A tyrosine stands out on this helical face of 4-carboxymuconolactone decarboxylase from Streptomycetaceae, with hydrophobic side chains and a few charged ones around it. The binder is a nanobody, numbered sequentially along its chain. Every structure and every effect on binding here is computed, and none is measured.

Target sequence: MHTFGDSWTRTALSTHDRSLVSVAIAATLGAFEPLRGQLRIALNNGVTRDEIVDLFIHLAAYAGAARAFETYQVALSVFAENTSSNPVESA

Starting nanobody: QVQLVESGGGLVQAGGSLRLSCAASGSISIYDPMGWYRQAPGKQRELVATILGETLTYYADSVKGRFTISRDNAKNTVYLQMNSLKPEDTAVYYCRHQGYRSSSAGDYWGQGTQVTVSS

Predicted structure:
């Protein structure tokens, strides 16, 4: 069971920042299927690959280096799906 | 495209030290993770050490405290300092580069360097 739509309409966190939070939560929990989904959403919302990698490096201080490395592997597979170089319109 | 060349392997007595080098060339980013893996005869290739970003390191439990990964970004080279070597460290050691940016994306392996630790 996962949180849907209602949290994404609040404005105090930007869509970009909310996407980073969602990725961080899924990554920290080791929830790889939700992580894939959150990564796709984050990229669509203008989060960059650099920001995602930096997020994983940051989370290592809290969740451990092993988790950071594992989630990096998941992200590589998602990045391979999205090879578009188009700028994100709403970044 | 990325090319990786390992060096520094050889025969060493138990308790000894070796330093492996992996020189990377081609389209690389200084932030792309690089790592060392090893494969002993009859065993699966396993992670030994990786460096993610500039300074985040991760080690397999079996080598923690004995091995140190480092990188020299000016030379596009990653090192594995191996101290207190044991016979069970005997393996072919492979360098790996995993790029995440579209300009350096890919999963690249070196051809390996043999490390043999005699008792």
């Amino acid at each position: 069971m996962h949180t849907f739509g209602d949290s994404w309409t609040r404005t105090a966190l930007s869509t970009h920042d909310r996407s980073l939070v969602s990725v961080a939560i899924a990554a920290t929990l080791g929830a790889f299927e939700p992580l894939r989904g959150q990564l796709r959403i984050a990229l669509n919302n203008g989060v960059t690959r650099d920001e995602i990698v930096d997020l994983f490096i940051h989370l290592a201080a809290y969740a451990g280096a092993a988790r950071a490395f594992e989630t990096y592997q998941v992200a590589l597979s998602v990045f391979a799906e999205n090879t578009s170089s188009n700028p994100v319109e709403s970044a | 495209q990325v090319q990786l060349v390992e060096s520094g392997g050889g025969l060493v007595q138990a308790g000894g030290s070796l330093r492996l080098s992996c020189a990377a060339s081609g389209s690389i980013s200084i932030y792309d993770p690089m790592g060392w893996y090893r494969q002993a005869p009859g065993k699966q290739r396993e992670l030994v050490a990786t460096i993610l970003g500039e300074t985040l390191t991760y080690y397999a439990d079996s080598v923690k405290g004995r091995f140190t990964i480092s990188r020299d970004n000016a030379k596009n080279t990653v090192y594995l300092q191996m101290n207190s070597l044991k016979p069970e460290d005997t393996a072919v050691y492979y360098c790996r580069h995993q790029g995440y940016r579209s300009s350096s994306a890919g999963d690249y392996w070196g051809q390996g360097t043999q490390v043999t630790v005699s008792s």

At the start, the binder's P33 touches that tyrosine, the target's Y72, while its CDR2 covers the target's I57, A60, A65, A66 and F69. In CDR3, Y100 lies against the target's R49, D50, V53, Y72 and F79, and R101 forms a salt bridge with target D50. All mutations are in the binder, and each variant is compared with the current lead, initially the starting nanobody.

Does L to V at position 56 improve, impair or maintain predicted binding? It likely maintains it, and the lead stays. The shorter CDR2 side chain keeps the target's A60 and trades I57 for A65, apparently an even exchange of hydrophobic contacts.

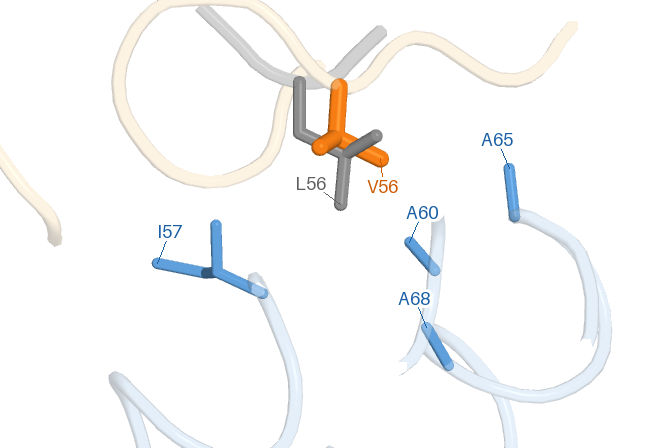
L to V at position 56 near I57, A60, A65 and A68, with the old side chain gray, the new one orange and target residues blue. These views use one predicted model apiece and draw its polar contacts as dashes; a bond that most other predictions lack is treated as absent in the text.

Assume Y to R at position 31 and P to V at position 33 are introduced. Is binding predicted to drop? No, it is predicted to rise, and this variant becomes the current lead. In CDR1, Y31 has no steady contact, whereas R31 lies against the target's V53, forms a salt bridge with D54 and makes a backbone hydrogen bond to Y72. V33 keeps the contact with target Y72 and adds F69. Either mutation could contribute.

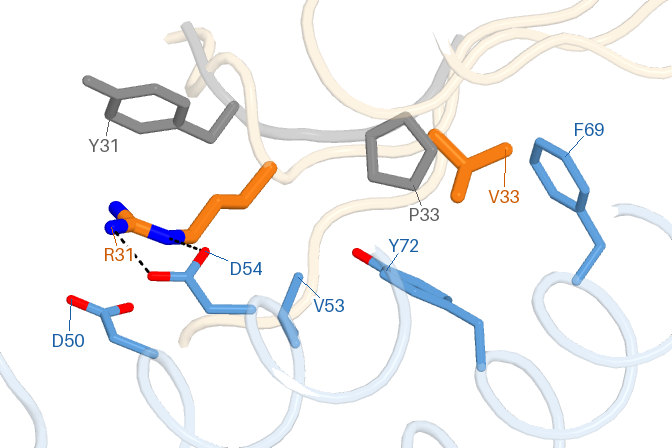
Y to R at position 31 and P to V at position 33, with target D50, V53, D54, F69 and Y72.

Do V to D at position 33 and R to F at position 101 favour or disfavour binding in the model? They strongly disfavour it. The model finds no reliable placement for the binder. A carboxylate probably suits the target's F69 and Y72 poorly, and phenylalanine cannot reproduce the salt bridge to D50.

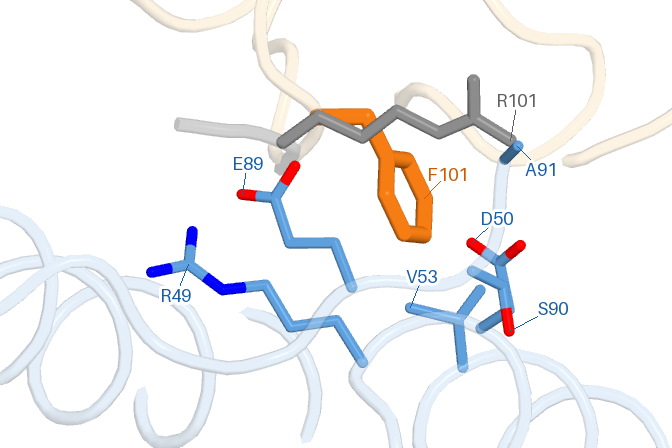
R to F at position 101, laid onto the earlier pose, near target R49, D50 and V53.

Is a variant with L to F at position 52, L to K at position 56 and T to L at position 57 predicted to be affinity-enhancing, affinity-reducing or neutral? Affinity-reducing, by a wide margin. The binder shifts: its F52 trades the target's F69 for F56, and its L57 gains A60 and F69. Lysine makes no steady contact where L56 covered a hydrophobic patch, and binder R31 loses its backbone hydrogen bond. The new contacts do not seem to compensate.

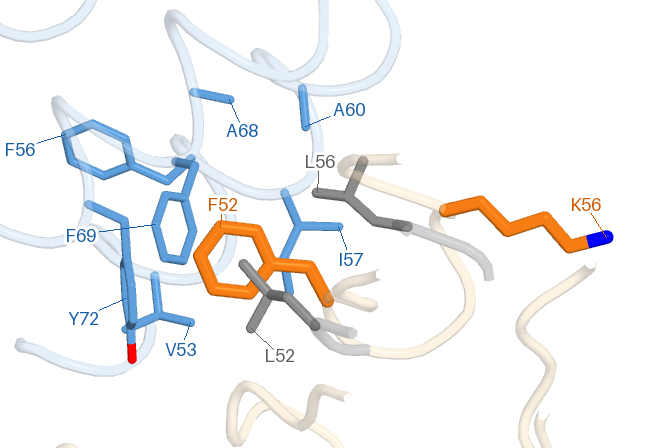
L to F at position 52 and L to K at position 56, with target F56, I57, A60, F69 and Y72.

Which word fits predicted binding after R to Y at position 31 and R to S at position 101: stronger or weaker? Weaker, and greatly so. No dependable pose emerges. The mutations remove the arginines that pair with the target's D54 and D50, which may leave that acidic patch unmatched.

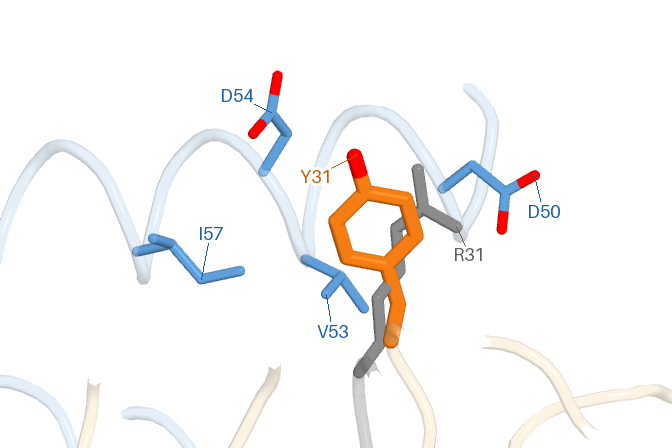
R to Y at position 31, with target D50, V53, D54 and I57.

Would L to T at position 56, Y to D at position 58 and R to T at position 101 improve, impair or maintain binding? They likely impair it severely, and the binder's position becomes uncertain. Polar groups replace CDR2 side chains that cover the target's A60, A65, A66 and F69, and the partner of its D50 goes too. The effects cannot be separated.

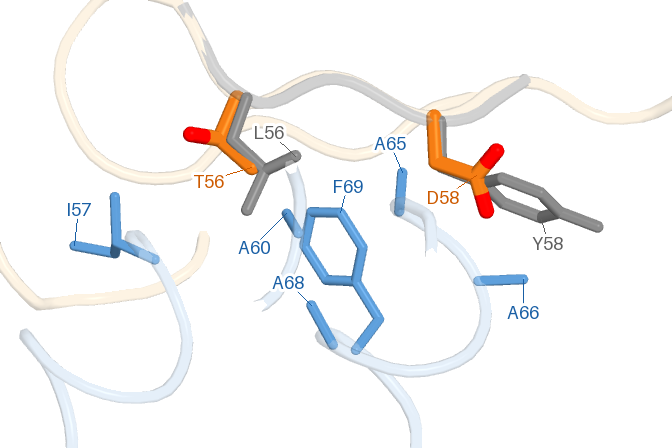
L to T at position 56 and Y to D at position 58, laid onto the earlier pose, near target A60, A65, A66 and F69.

Suppose V to F at position 33 comes with Y to D at position 100. Is binding predicted to drop? Yes, sharply, with no convincing complex. Phenylalanine may crowd the target's F69 and Y72. Aspartate gives up the ring that rests on target V53 and F79 and could repel D50, with which the tyrosine hydrogen-bonds.

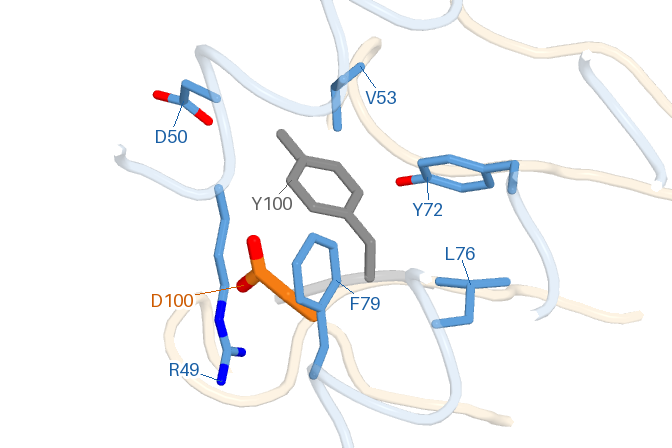
Y to D at position 100, with target R49, D50, V53 and F79.

Does the model favour or disfavour D to T at position 32, L to S at position 52 and Y to K at position 100? It heavily disfavours them and cannot settle on a pose. The binder's D32 only grazes target Y72, so the likelier costs are the lost leucine against I57, F69 and Y72 and the lost ring against V53 and F79.

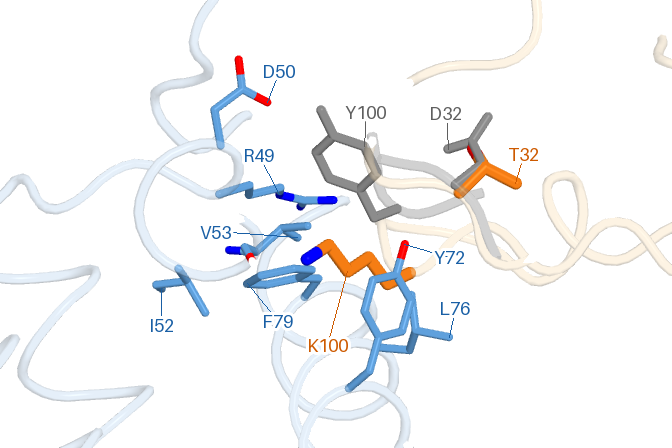
Y to K at position 100 and D to T at position 32, laid onto the earlier pose, near target D50, V53, Y72 and F79.

How would you classify the predicted effect of R to Y at position 31 alone? Affinity-reducing. Tyrosine touches the target's V53 and I57 but loses the salt bridge to D54 and the backbone bond to Y72. This isolates the value of R31. The drop is smaller than when position 101 changed too, suggesting that R101 also helps this lead.

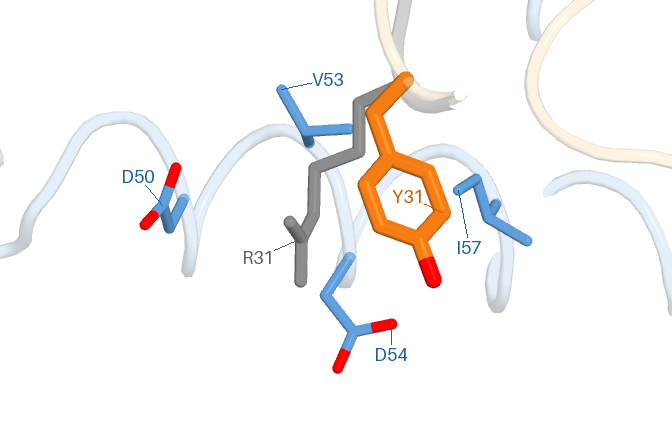
R to Y at position 31 on its own, with target D50, V53, D54 and I57.

Is modelled binding stronger or weaker with S to D at position 102, S to D at position 104 and G to F at position 106? Weaker. In CDR3, position 102 loses a hydrogen bond to the target's E89, D104 finds no steady partner, and F106 gains a contact with target T83. Added negative charge near E89 may be part of the cost.

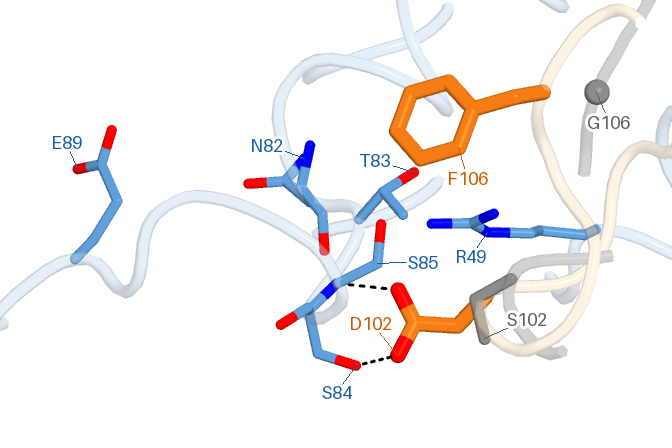
S to D at position 102 and G to F at position 106, with target R49, N82, T83 and E89.

What do you expect of L to V at position 52 with L to S at position 56: improved, impaired or maintained binding? Likely much impaired, with no trustworthy pose. Both side chains shrink and one turns polar, probably leaving the target's I57, A60, F69 and Y72 poorly covered.

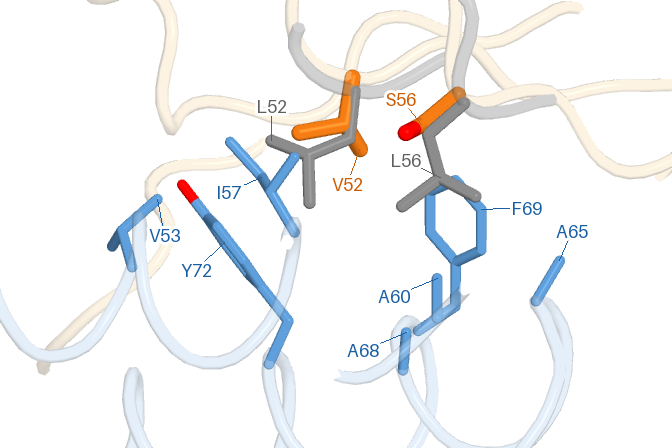
L to V at position 52 and L to S at position 56, laid onto the earlier pose, near target I57, A60, F69 and Y72.

Assume L to F at position 56. Is binding predicted to drop? No, it is predicted to stay level, so the lead is unchanged. The ring keeps the target's A60 and exchanges A65 and F69 for I57 and A61. This position seems to accept hydrophobic side chains of quite different sizes.

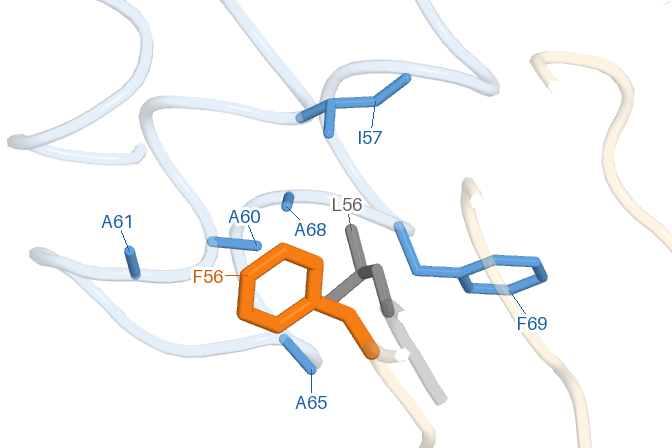
L to F at position 56, with target I57, A60, A61, A65 and F69.

Does Y to L at position 58 favour or disfavour predicted binding? It strongly favours it, and this variant becomes the current lead. Both CDR2 side chains touch the target's A66 and F69, so the contacts do not explain the gain. Leucine may simply fit that nonpolar surface better.

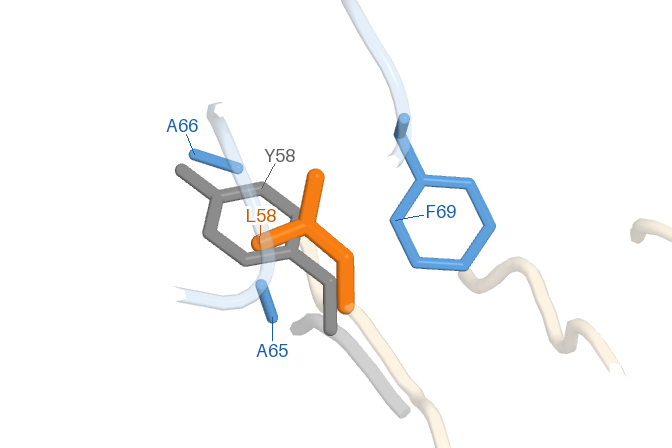
Y to L at position 58, with target A65, A66 and F69.

Where does predicted affinity go with R to W at position 31, Y to H at position 100 and S to Q at position 102? It is greatly reduced. W31 touches the target's V53 and I57 but cannot pair with D54. H100 keeps target R49 and F79 but loses V53 and the hydrogen bond to D50. A new bond from Q102 to the backbone of target T83 apparently does not offset these losses.

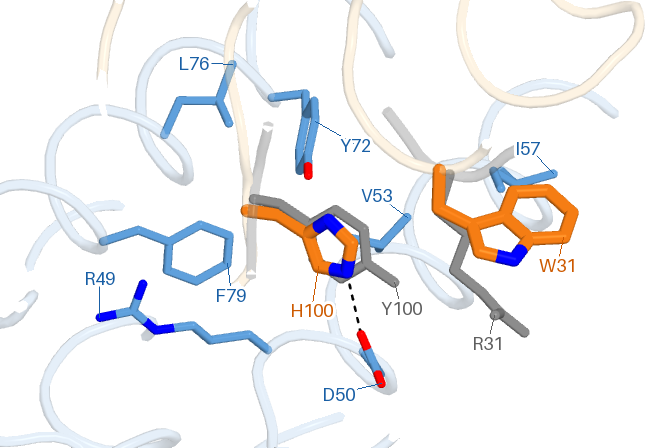
R to W at position 31 and Y to H at position 100, with target R49, D50, V53, I57 and F79.

Stronger or weaker: what is predicted for L to W at position 52, G to I at position 99 and Y to W at position 100? Far weaker, and the model cannot place the binder with confidence. All three side chains grow, so crowding is plausible, whether against the target's F69 and Y72, near L76, or between V53 and F79.

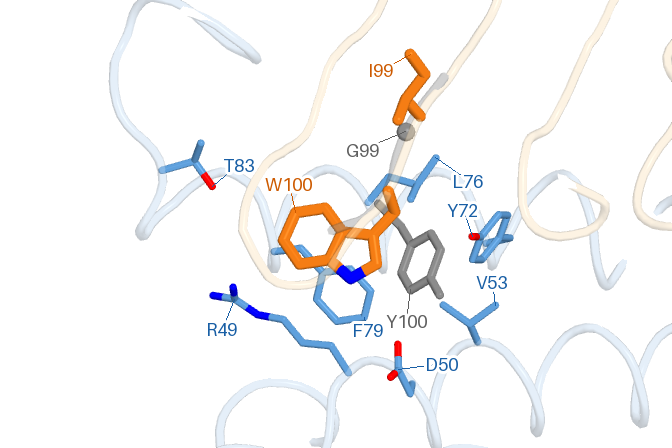
G to I at position 99 and Y to W at position 100, with target D50, V53, L76 and F79.

Do S to D at position 102, A to V at position 105 and G to F at position 106 improve, impair or maintain binding? They likely improve it, and all three pass into the current lead. V105 reaches the target's L76, F79 and A80, where alanine had no steady contact. D102 takes over from Y100 a backbone hydrogen bond to target R49, while F106 has no steady partner. The mutations at 102 and 106 also appeared in a losing variant, which points to valine, though that variant had a different lead and a mutation at 104.

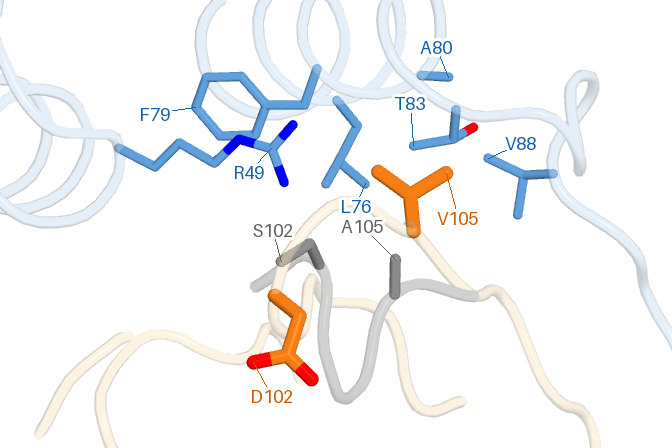
A to V at position 105 and S to D at position 102, with target R49, L76, F79 and A80.

If L to V at position 56 joins S to D at position 104, is binding predicted to drop? No, it should stay level, and neither is kept. Valine covers the same target residues as leucine (I57, A60, A65 and F69), and aspartate, like serine, only brushes the target's R49 and T83.

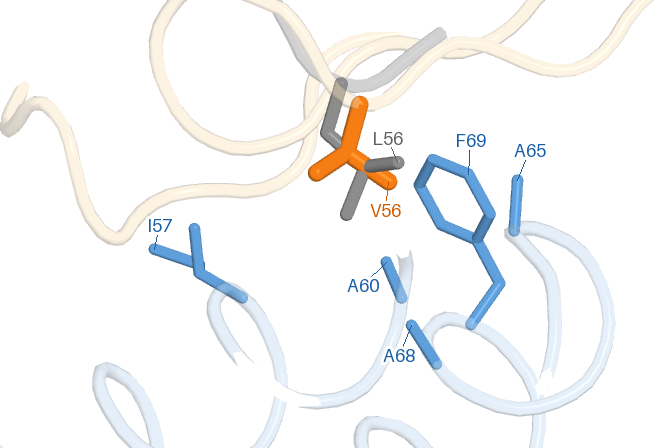
L to V at position 56, with target I57, A60, A65 and F69.

Does D to R at position 102 favour or disfavour binding in the model? It does neither, so aspartate stays. Position 102 loses its backbone bond to the target's R49, but the binder's R101 and S104 gain such bonds. Charge here seems to matter little.

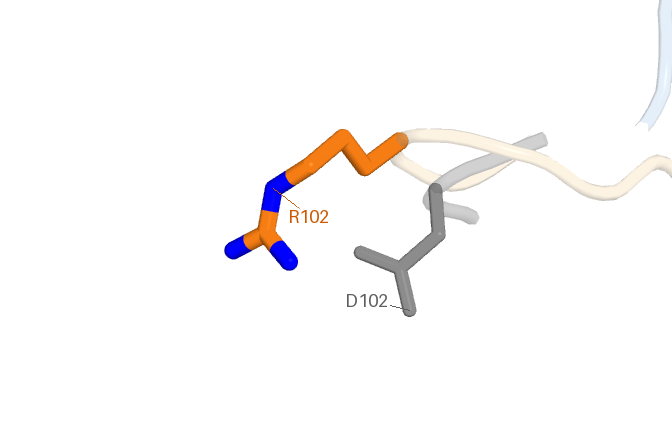
D to R at position 102, with no target residue close enough to be drawn.

Is L to D at position 52 predicted to enhance affinity, reduce it or be neutral? It reduces it drastically, leaving no credible pose. This mutation alone removes the leucine lying against the target's I57, F69 and Y72, where burying a carboxylate is probably very costly.

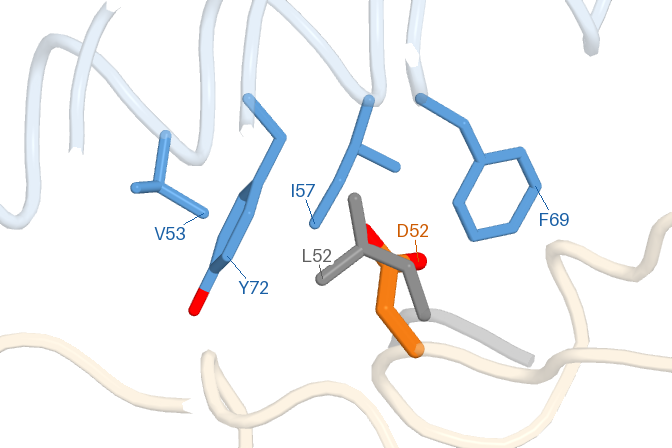
L to D at position 52, laid onto the earlier pose, near target V53, I57, F69 and Y72.

The best design overall carries R31, V33, L58, D102, V105 and F106. Its modelled interface is confident, and it is predicted to bind far better than the starting nanobody.

Final nanobody: QVQLVESGGGLVQAGGSLRLSCAASGSISIRDVMGWYRQAPGKQRELVATILGETLTLYADSVKGRFTISRDNAKNTVYLQMNSLKPEDTAVYYCRHQGYRDSSVFDYWGQGTQVTVSS

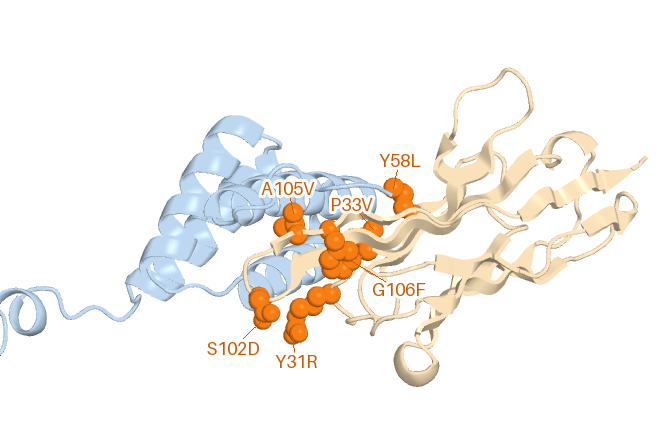
The final complex, with the target pale blue, the binder pale orange and side chains that differ from the start as orange spheres.

For this target, the predictions favour moderately sized hydrophobic side chains over its I57, A66, F69 and Y72: valine at binder position 33 and leucine at 52 and 58. Position 56 tolerates leucine, valine or phenylalanine. The target's acidic D50 and D54 suit arginine at binder position 31, which pairs with both in the final model. Tyrosine at 100 combines contact with target V53 and F79 with a hydrogen bond to D50, and valine at 105 appears to suit target L76, F79 and A80.

The predictions argue most directly against aspartate at binder position 52 and against trading R31 for tyrosine. Polar residues at 56 or 58, bulky rings at 33 or 52, and replacements of Y100 or R101 also fare badly, though only in combination with other mutations. Positions 102 and 104 appear more forgiving.